# Interface changes in a minibinder against a Nitrososphaerota Trm112 family protein

Target, a Trm112 family protein from Nitrososphaerota: MNKKMMDMLVCPIDKQFPLEIFEAESKEEIVVEGALYCNKCSRFYPIIEEIPIMLPDELRDKKQDMEFLDKNQKKLPEKIIKYAKPWHV

Starting minibinder, 90 residues: GEEELIDLLAEIARSSPSERKKGLEKLAEAAKKEYGDEEFAEVVKELAKNGGDVNVPNFSEVVQKKKSMAKNGKKFLMQILQVLLSILNQ

Folding the sequences together gives this model.
Amino acid sequence: MNKKMMDMLVCPIDKQFPLEIFEAESKEEIVVEGALYCNKCSRFYPIIEEIPIMLPDELRDKKQDMEFLDKNQKKLPEKIIKYAKPWHV
Amino acid sequence: GEEELIDLLAEIARSSPSERKKGLEKLAEAAKKEYGDEEFAEVVKELAKNGGDVNVPNFSEVVQKKKSMAKNGKKFLMQILQVLLSILNQ
């Protein structure tokens, strides 16, 4: 994800702006892997292969999301890994 | 390139609903010219036709179905779709 896109991203559930960003892997202005976080509803939105997954709960892929969280347990904050919605480790 | 498309997204984000249709049409045309992806252009043109109203037919579902773009090395076009979803939900 190009970091310039942060200025245009809101929580798909409650429209909270800005979102918090946590980088697990980055290259210059590009976040390759990371998470966006809504501090209003406590949801996370993974950034996987440079793509932010800005989808509501019913369209999320639980298997993909859980694999993402497991992979990034040591690189992302506890509020995401252990407590975030729609699911956590 | 990518900077032009990001600038168009930012313009759409700042635009009124009527200006968003025109901005979305510009985005579709610029992306078609740059990447030659007719499937992406059709998605954005359909969105423009609805005046940027993403509530119908659930643009989120359309974006989810386009996962194949990421596998075909078109990650940036998929980033654009996700950002459009976010802009138009504001």

The site combines a target helix carrying K4, M5 and M8 with loop residues from L9 to K15 and from E49 to P56, followed by helical L59. In the starting design, binder helix 1 lies against target K4, M5 and M8, and helix 4 meets target L55, P56 and L59. Binder helix 5 runs from the target's acidic E49 and E50 to its V10, forming hydrogen bonds to the target backbone along the way.

All structures and outcomes here are computed predictions that no experiment has verified. Each candidate carries changes to the binder and is compared with the reference, the best design up to that point.

## Helices 4 and 5 along the target loops

E61I/K75Y is predicted to weaken binding relative to the starting design. In helix 4, binder E61 rests against target L59, whereas I61 finds no lasting partner. In helix 5, Y75 keeps the lysine's contacts with target E49 and I51 but loses E50, and the salt bridge from binder E3 to target K4 also disappears. Removing a positive charge beside acidic residues may contribute, although the two changes are not separated.

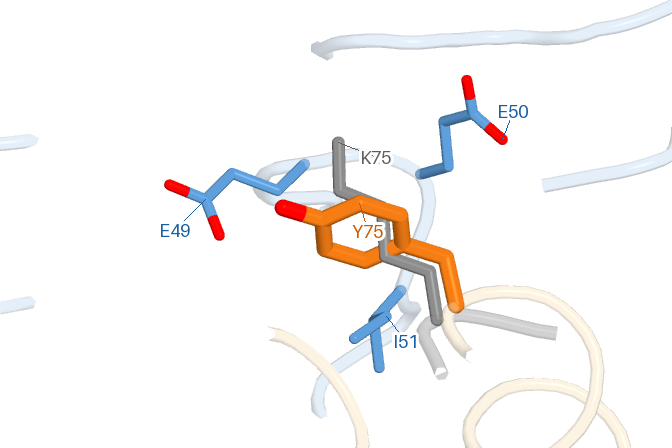
Binder change K75Y beside target E49, E50 and I51, with the old side chain in gray, the new one in orange and target residues in blue. Throughout, dashed lines are the polar contacts of just the one model drawn; the discussion ignores those that don't recur across predictions.

With F59R/N89Q, computed binding goes down. Binder position 59 has no stable target contact as either residue, and Q89, in the terminal loop, keeps the backbone hydrogen bond to target K15. Binder Q82 loses its contact with target I53, but the changed positions themselves offer no clear explanation.

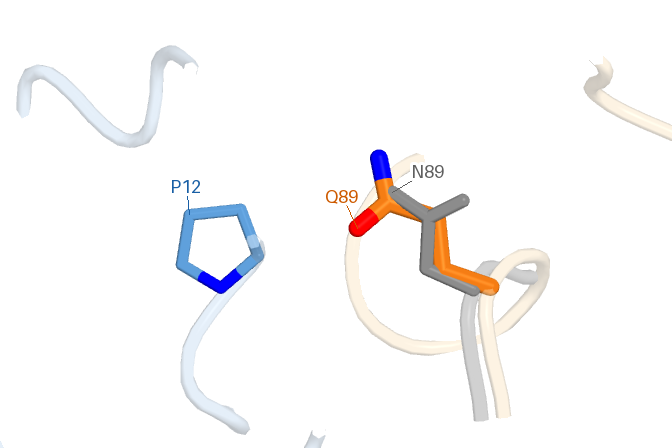
Binder change N89Q, shown with target P12.

A70W/S86W gives a large predicted loss. Binder A70 only grazes target I51, while S86 sits against target L9 and hydrogen bonds to the backbone of target M8 and V10. The candidate cannot be placed reliably on the target. Tryptophan plausibly fits poorly where a small hydroxyl approaches the backbone, though added bulk at position 70 may also matter.

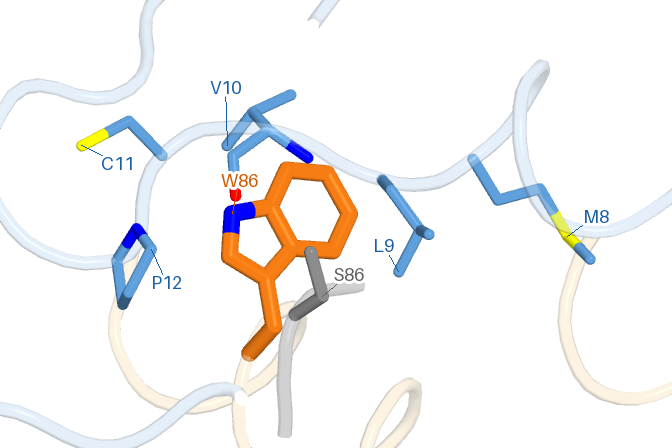
Binder change S86W beside the target stretch from M8 to P12.

Predicted binding is weaker for Q82R/L85P, both in helix 5. Binder Q82 contacts target P52 and I53 and hydrogen bonds to the M54 backbone. R82 instead lies along target I51, I53 and L55 and bonds to M54 through its own backbone. P85 reaches target L55 and P56, but binder E3, L9 and F76 lose contacts with the target helix. Proline tends to distort helices, so a shift of helix 5 is one possible cause.

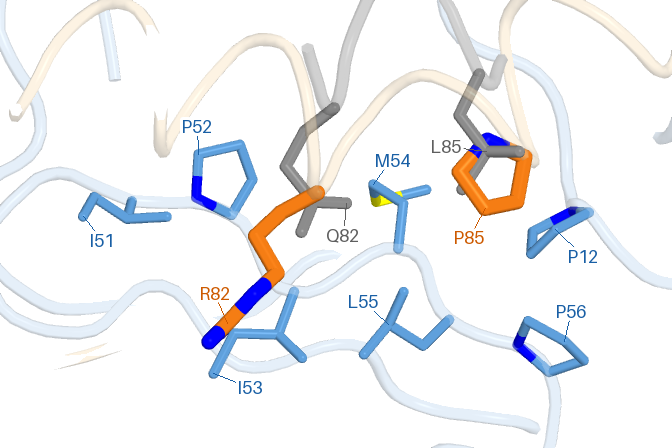
Binder changes Q82R/L85P with target P12 and I51 through P56.

For S60R/K75E, computed binding falls sharply. In the reference, binder S60 touches target P56, and binder K75 lies against target E49, E50 and I51. No dependable arrangement emerges for the candidate. Glutamate may be repelled by the acidic pair, and arginine may be too long for the space beside the proline.

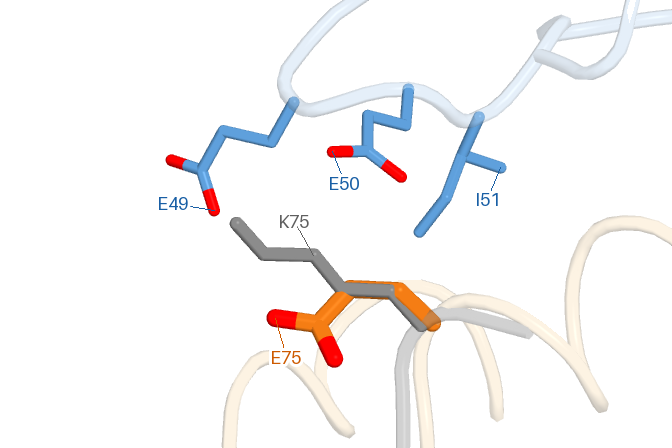
Binder change K75E next to target E49, E50 and I51.

L9F/K75Y is predicted to weaken binding greatly. Binder L9, in helix 1, normally contacts target M5 and M8, but the candidate's placement is too uncertain to assign new contacts. Both candidates with Y75 so far fare poorly, consistent with a role for the lysine, although phenylalanine could also crowd the methionines.

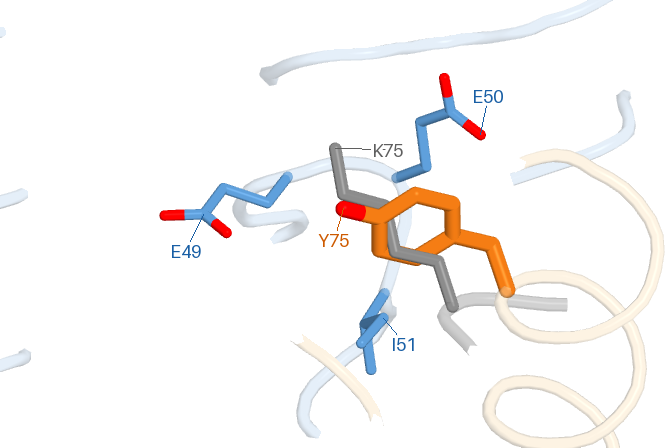
Binder change K75Y, shown with target E49, E50 and I51.

M78I/L85F leaves computed binding about the same, and the starting design remains the reference. Binder I78 touches target I51 as methionine does. F85 settles against target L55 and P56, where leucine only brushes M54 and L55. Binder Q90 gains target K15, while binder S86 loses target L9. The added hydrophobic contact brings no evident net benefit in this pairing.

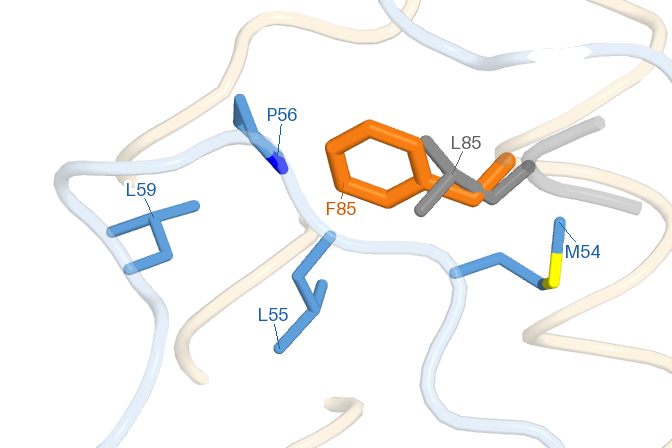
Binder change L85F near target M54, L55, P56 and L59.

## The methionine patch and neighboring loops

I6F/N89P is predicted to strengthen binding and becomes the reference. In helix 1, I6 contacts target N2 and K4, whereas F6 covers K4, M5 and M8. P89 gives up the backbone hydrogen bond to target K15, but binder S86 now makes one, and binder K75 gains a salt bridge to target E50. Aromatic rings pack well against flexible methionines, which makes F6 a plausible contributor, though its effect is not separated from that of P89.

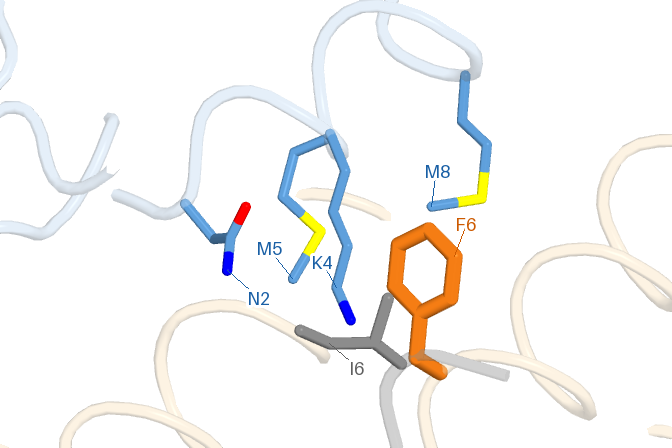
Binder change I6F beside target N2, K4, M5 and M8.

Against this new reference, Q79Y/V83G brings a large predicted loss. Binder Q79 contacts target M5 and I51 and hydrogen bonds to the E50 backbone, while binder V83 meets target M5 and L9. The candidate has no trustworthy bound structure. Tyrosine may be unable to reproduce the amide's hydrogen bond, and glycine removes hydrophobic surface and could loosen helix 5.

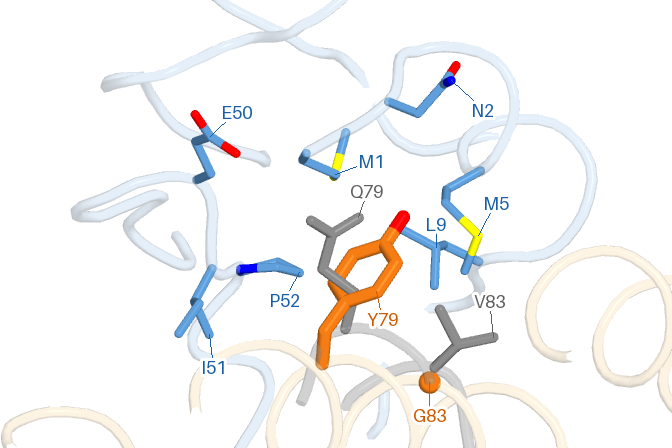
Binder changes Q79Y/V83G among target residues including M5, L9, E50 and I51.

Predicted binding is much weaker with E61L/K75Y. Binder L61 loses the contact with target L59, and Y75 retains only target I51, without the salt bridge to E50. Binder Q79 also loses its hydrogen bond to the target backbone, and helix 4 engages through F59 and V63 in place of S60 and Q64. These hydrophobic contacts appear to be a poor exchange for the polar ones around target E50.

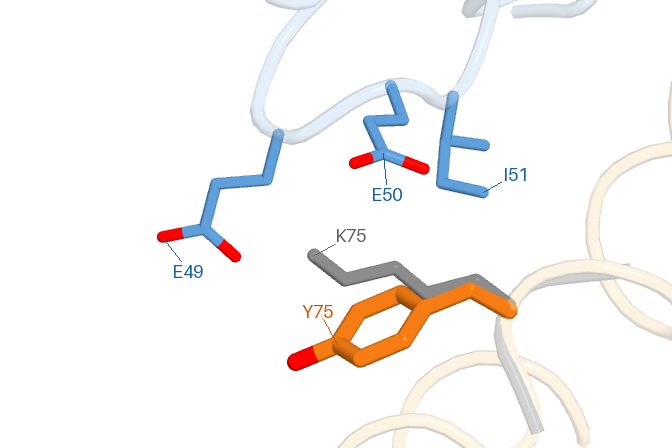
Binder change K75Y alongside target E49, E50 and I51.

F6L/Q82T sends computed binding far down. Binder L6 reaches only target M5, giving up the ring's contacts with K4 and M8. T82 touches target P52 and M54 but lacks the hydrogen bond to the M54 backbone, and binder Q64 and L85 lose contacts nearby. Both replacements are smaller, so insufficient reach at either position could explain the result.

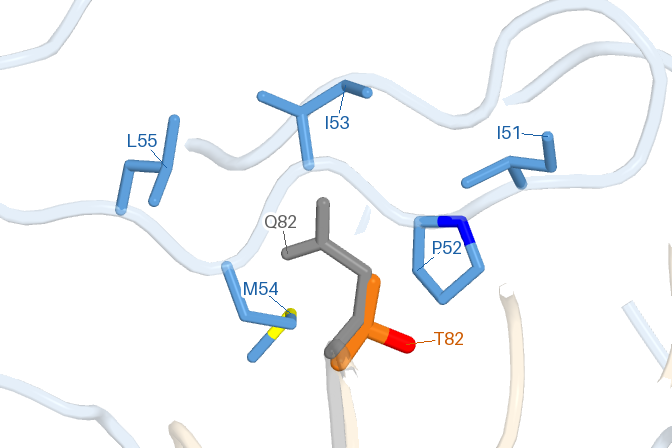
Binder change Q82T against the target stretch from I51 to L55.

A large predicted loss also follows F6D/Q79W. The binder's position on the target becomes uncertain, so only the original contacts guide interpretation. Aspartate puts a charge where binder F6 covers target M5 and M8. Tryptophan puts a bulky ring where binder Q79 bonds to the backbone of target E50. Either could disrupt the interface.

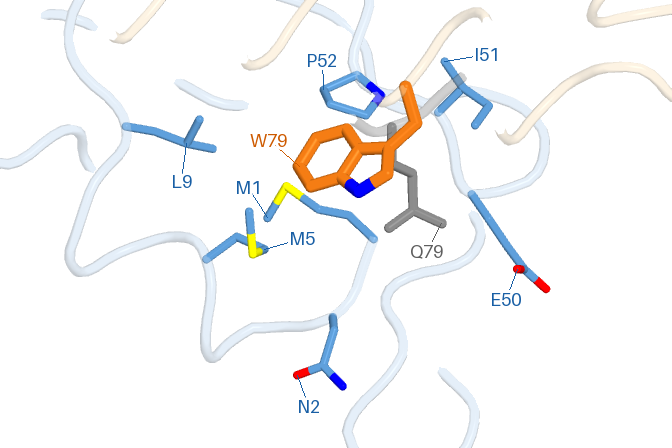
Binder change Q79W with target residues including M5, E50, I51 and P52.

S86F/Q90E is predicted to weaken binding severely. In the reference, binder S86 hydrogen bonds to the backbone of target V10, bonds to K15 through its own backbone and touches M54. Binder Q90 only skims target P12 and K15. No reliable complex is obtained, as with the earlier tryptophan at position 86. This suggests little room for a ring there, although each candidate carries a second change.

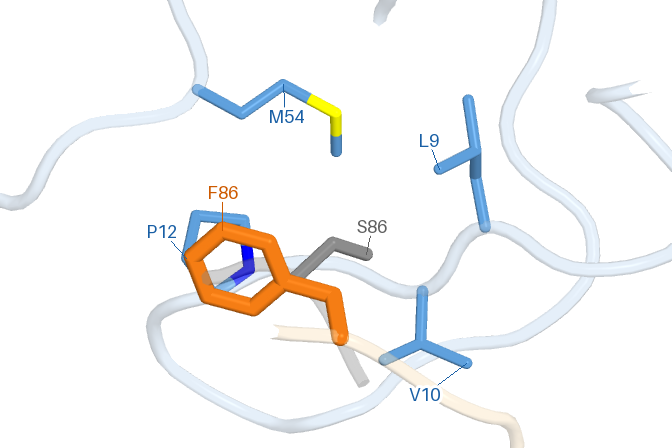
Binder change S86F near target L9, V10, P12 and M54.

## The P56 edge and the I51 contact

With V44L/S60A, computed binding goes up, and both changes join I6F/N89P in the reference. Binder position 44, in helix 3, has no persistent target contact before or after. A60 rests on target P56 as serine does, and binder V83 regains target M8. The contacts explain little here. Alanine may suit the nonpolar proline ring and stabilize helix 4, or leucine may improve the binder's internal packing.

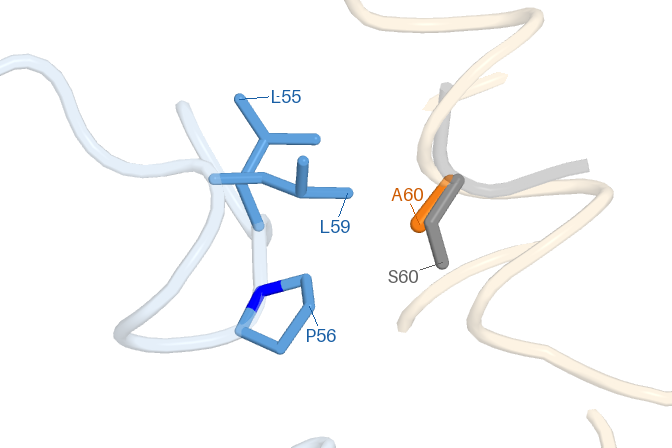
Binder change S60A beside target L55, P56 and L59.

V56L/M78I yields a predicted loss against the updated reference. Binder L56, in helix 4, makes no lasting target contact, and I78 keeps target I51. Binder A60 moves from target P56 to L59, while binder E61 and A70 lose target L59 and I51, respectively. The pattern suggests that helix 4 is indirectly displaced.

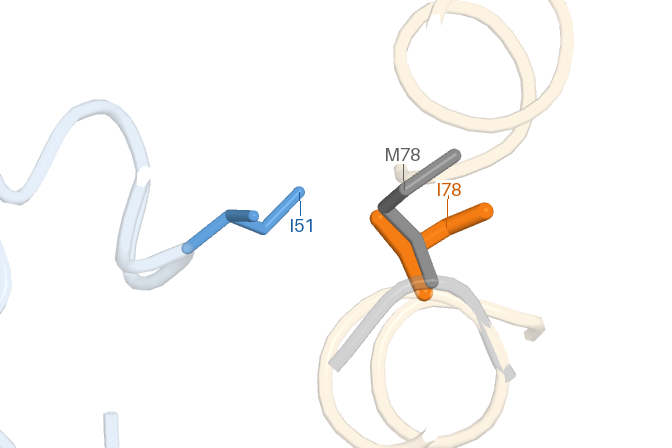
Binder change M78I next to target I51.

For L47I/M78I, predicted binding is far weaker. Binder position 47, in helix 3, has no stable target partner, and I78 again touches target I51. Binder A60, E61 and Q64, however, lose target P56, L59 and L55. Because M78I also appears in a candidate with little net change, L47I or the combination may be responsible, perhaps by disturbing the packing that supports helix 4.

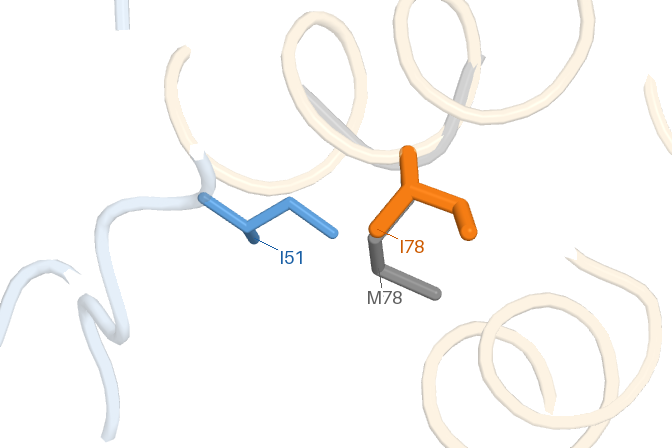
Binder change M78I, shown with target I51.

Computed binding drops with V56L/G73N. Binder L56 now reaches target P56, but binder A60 loses that contact and A70 leaves target I51. Loop position 73 makes no steady contact as either residue, while binder Q79 trades target M5 for M1 and a hydrogen bond to the N2 backbone. The new contacts seem to replace old ones without improving the fit.

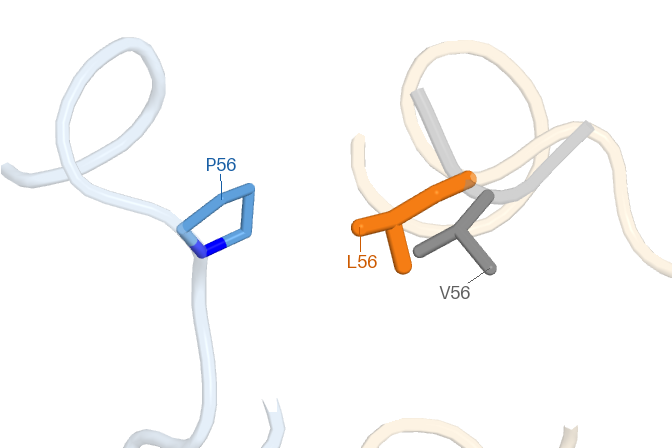
Binder change V56L near target P56.

G36Y/V56L is predicted to weaken binding. Neither binder loop position 36 nor position 56 holds a stable target contact, so the contacts do not account for the result. Every candidate containing V56L falls below the reference, which hints that valine suits the binder's structure better, although the change is never tested alone.

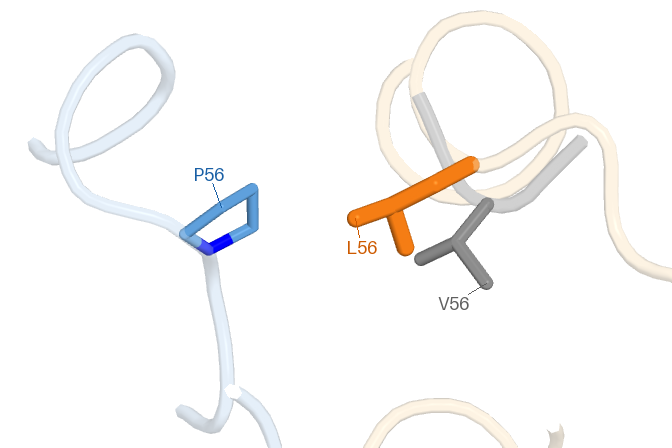
Binder change V56L, shown with target P56.

## The complete interface

The best design carries I6F/V44L/S60A/N89P. Its predicted binding is much stronger than that of the starting design, and its interface is modelled with confidence.

Final minibinder: GEEELFDLLAEIARSSPSERKKGLEKLAEAAKKEYGDEEFAEVLKELAKNGGDVNVPNFAEVVQKKKSMAKNGKKFLMQILQVLLSILPQ

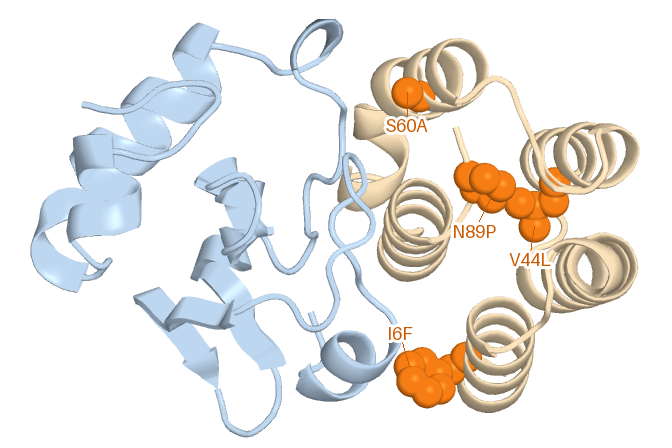
The whole final complex, with the target in pale blue, the binder in pale orange and side chains that differ from the start as orange spheres.

The predictions favor a binder that combines hydrophobic cover of the target's methionines with hydrogen bonds to its loop backbone. Aromatic F6, supported by binder L9, A13, F76 and V83, covers the patch around target M5 and M8. Along helix 5, glutamines at 79 and 82 and a small serine at 86 reach the backbone of target E50, M54 and V10, respectively, while positively charged K75 pairs with target E50. On helix 4, the favored arrangement has a small A60 against target P56, with binder E61 and Q64 against target L59 and L55. Binder L44 and P89 accompany the predicted gains without steady target contacts of their own.

Since all changes come in pairs, preferences at single positions remain inferences. The predictions argue against bulky rings at binder positions 79 and 86, loss of the positive charge at 75, smaller side chains at 6 and 82, and glycine or proline within helix 5. They also disfavor aliphatic replacements for binder E61, and even conservative changes at 47 and 56 that may shift helix 4 away from its target contacts.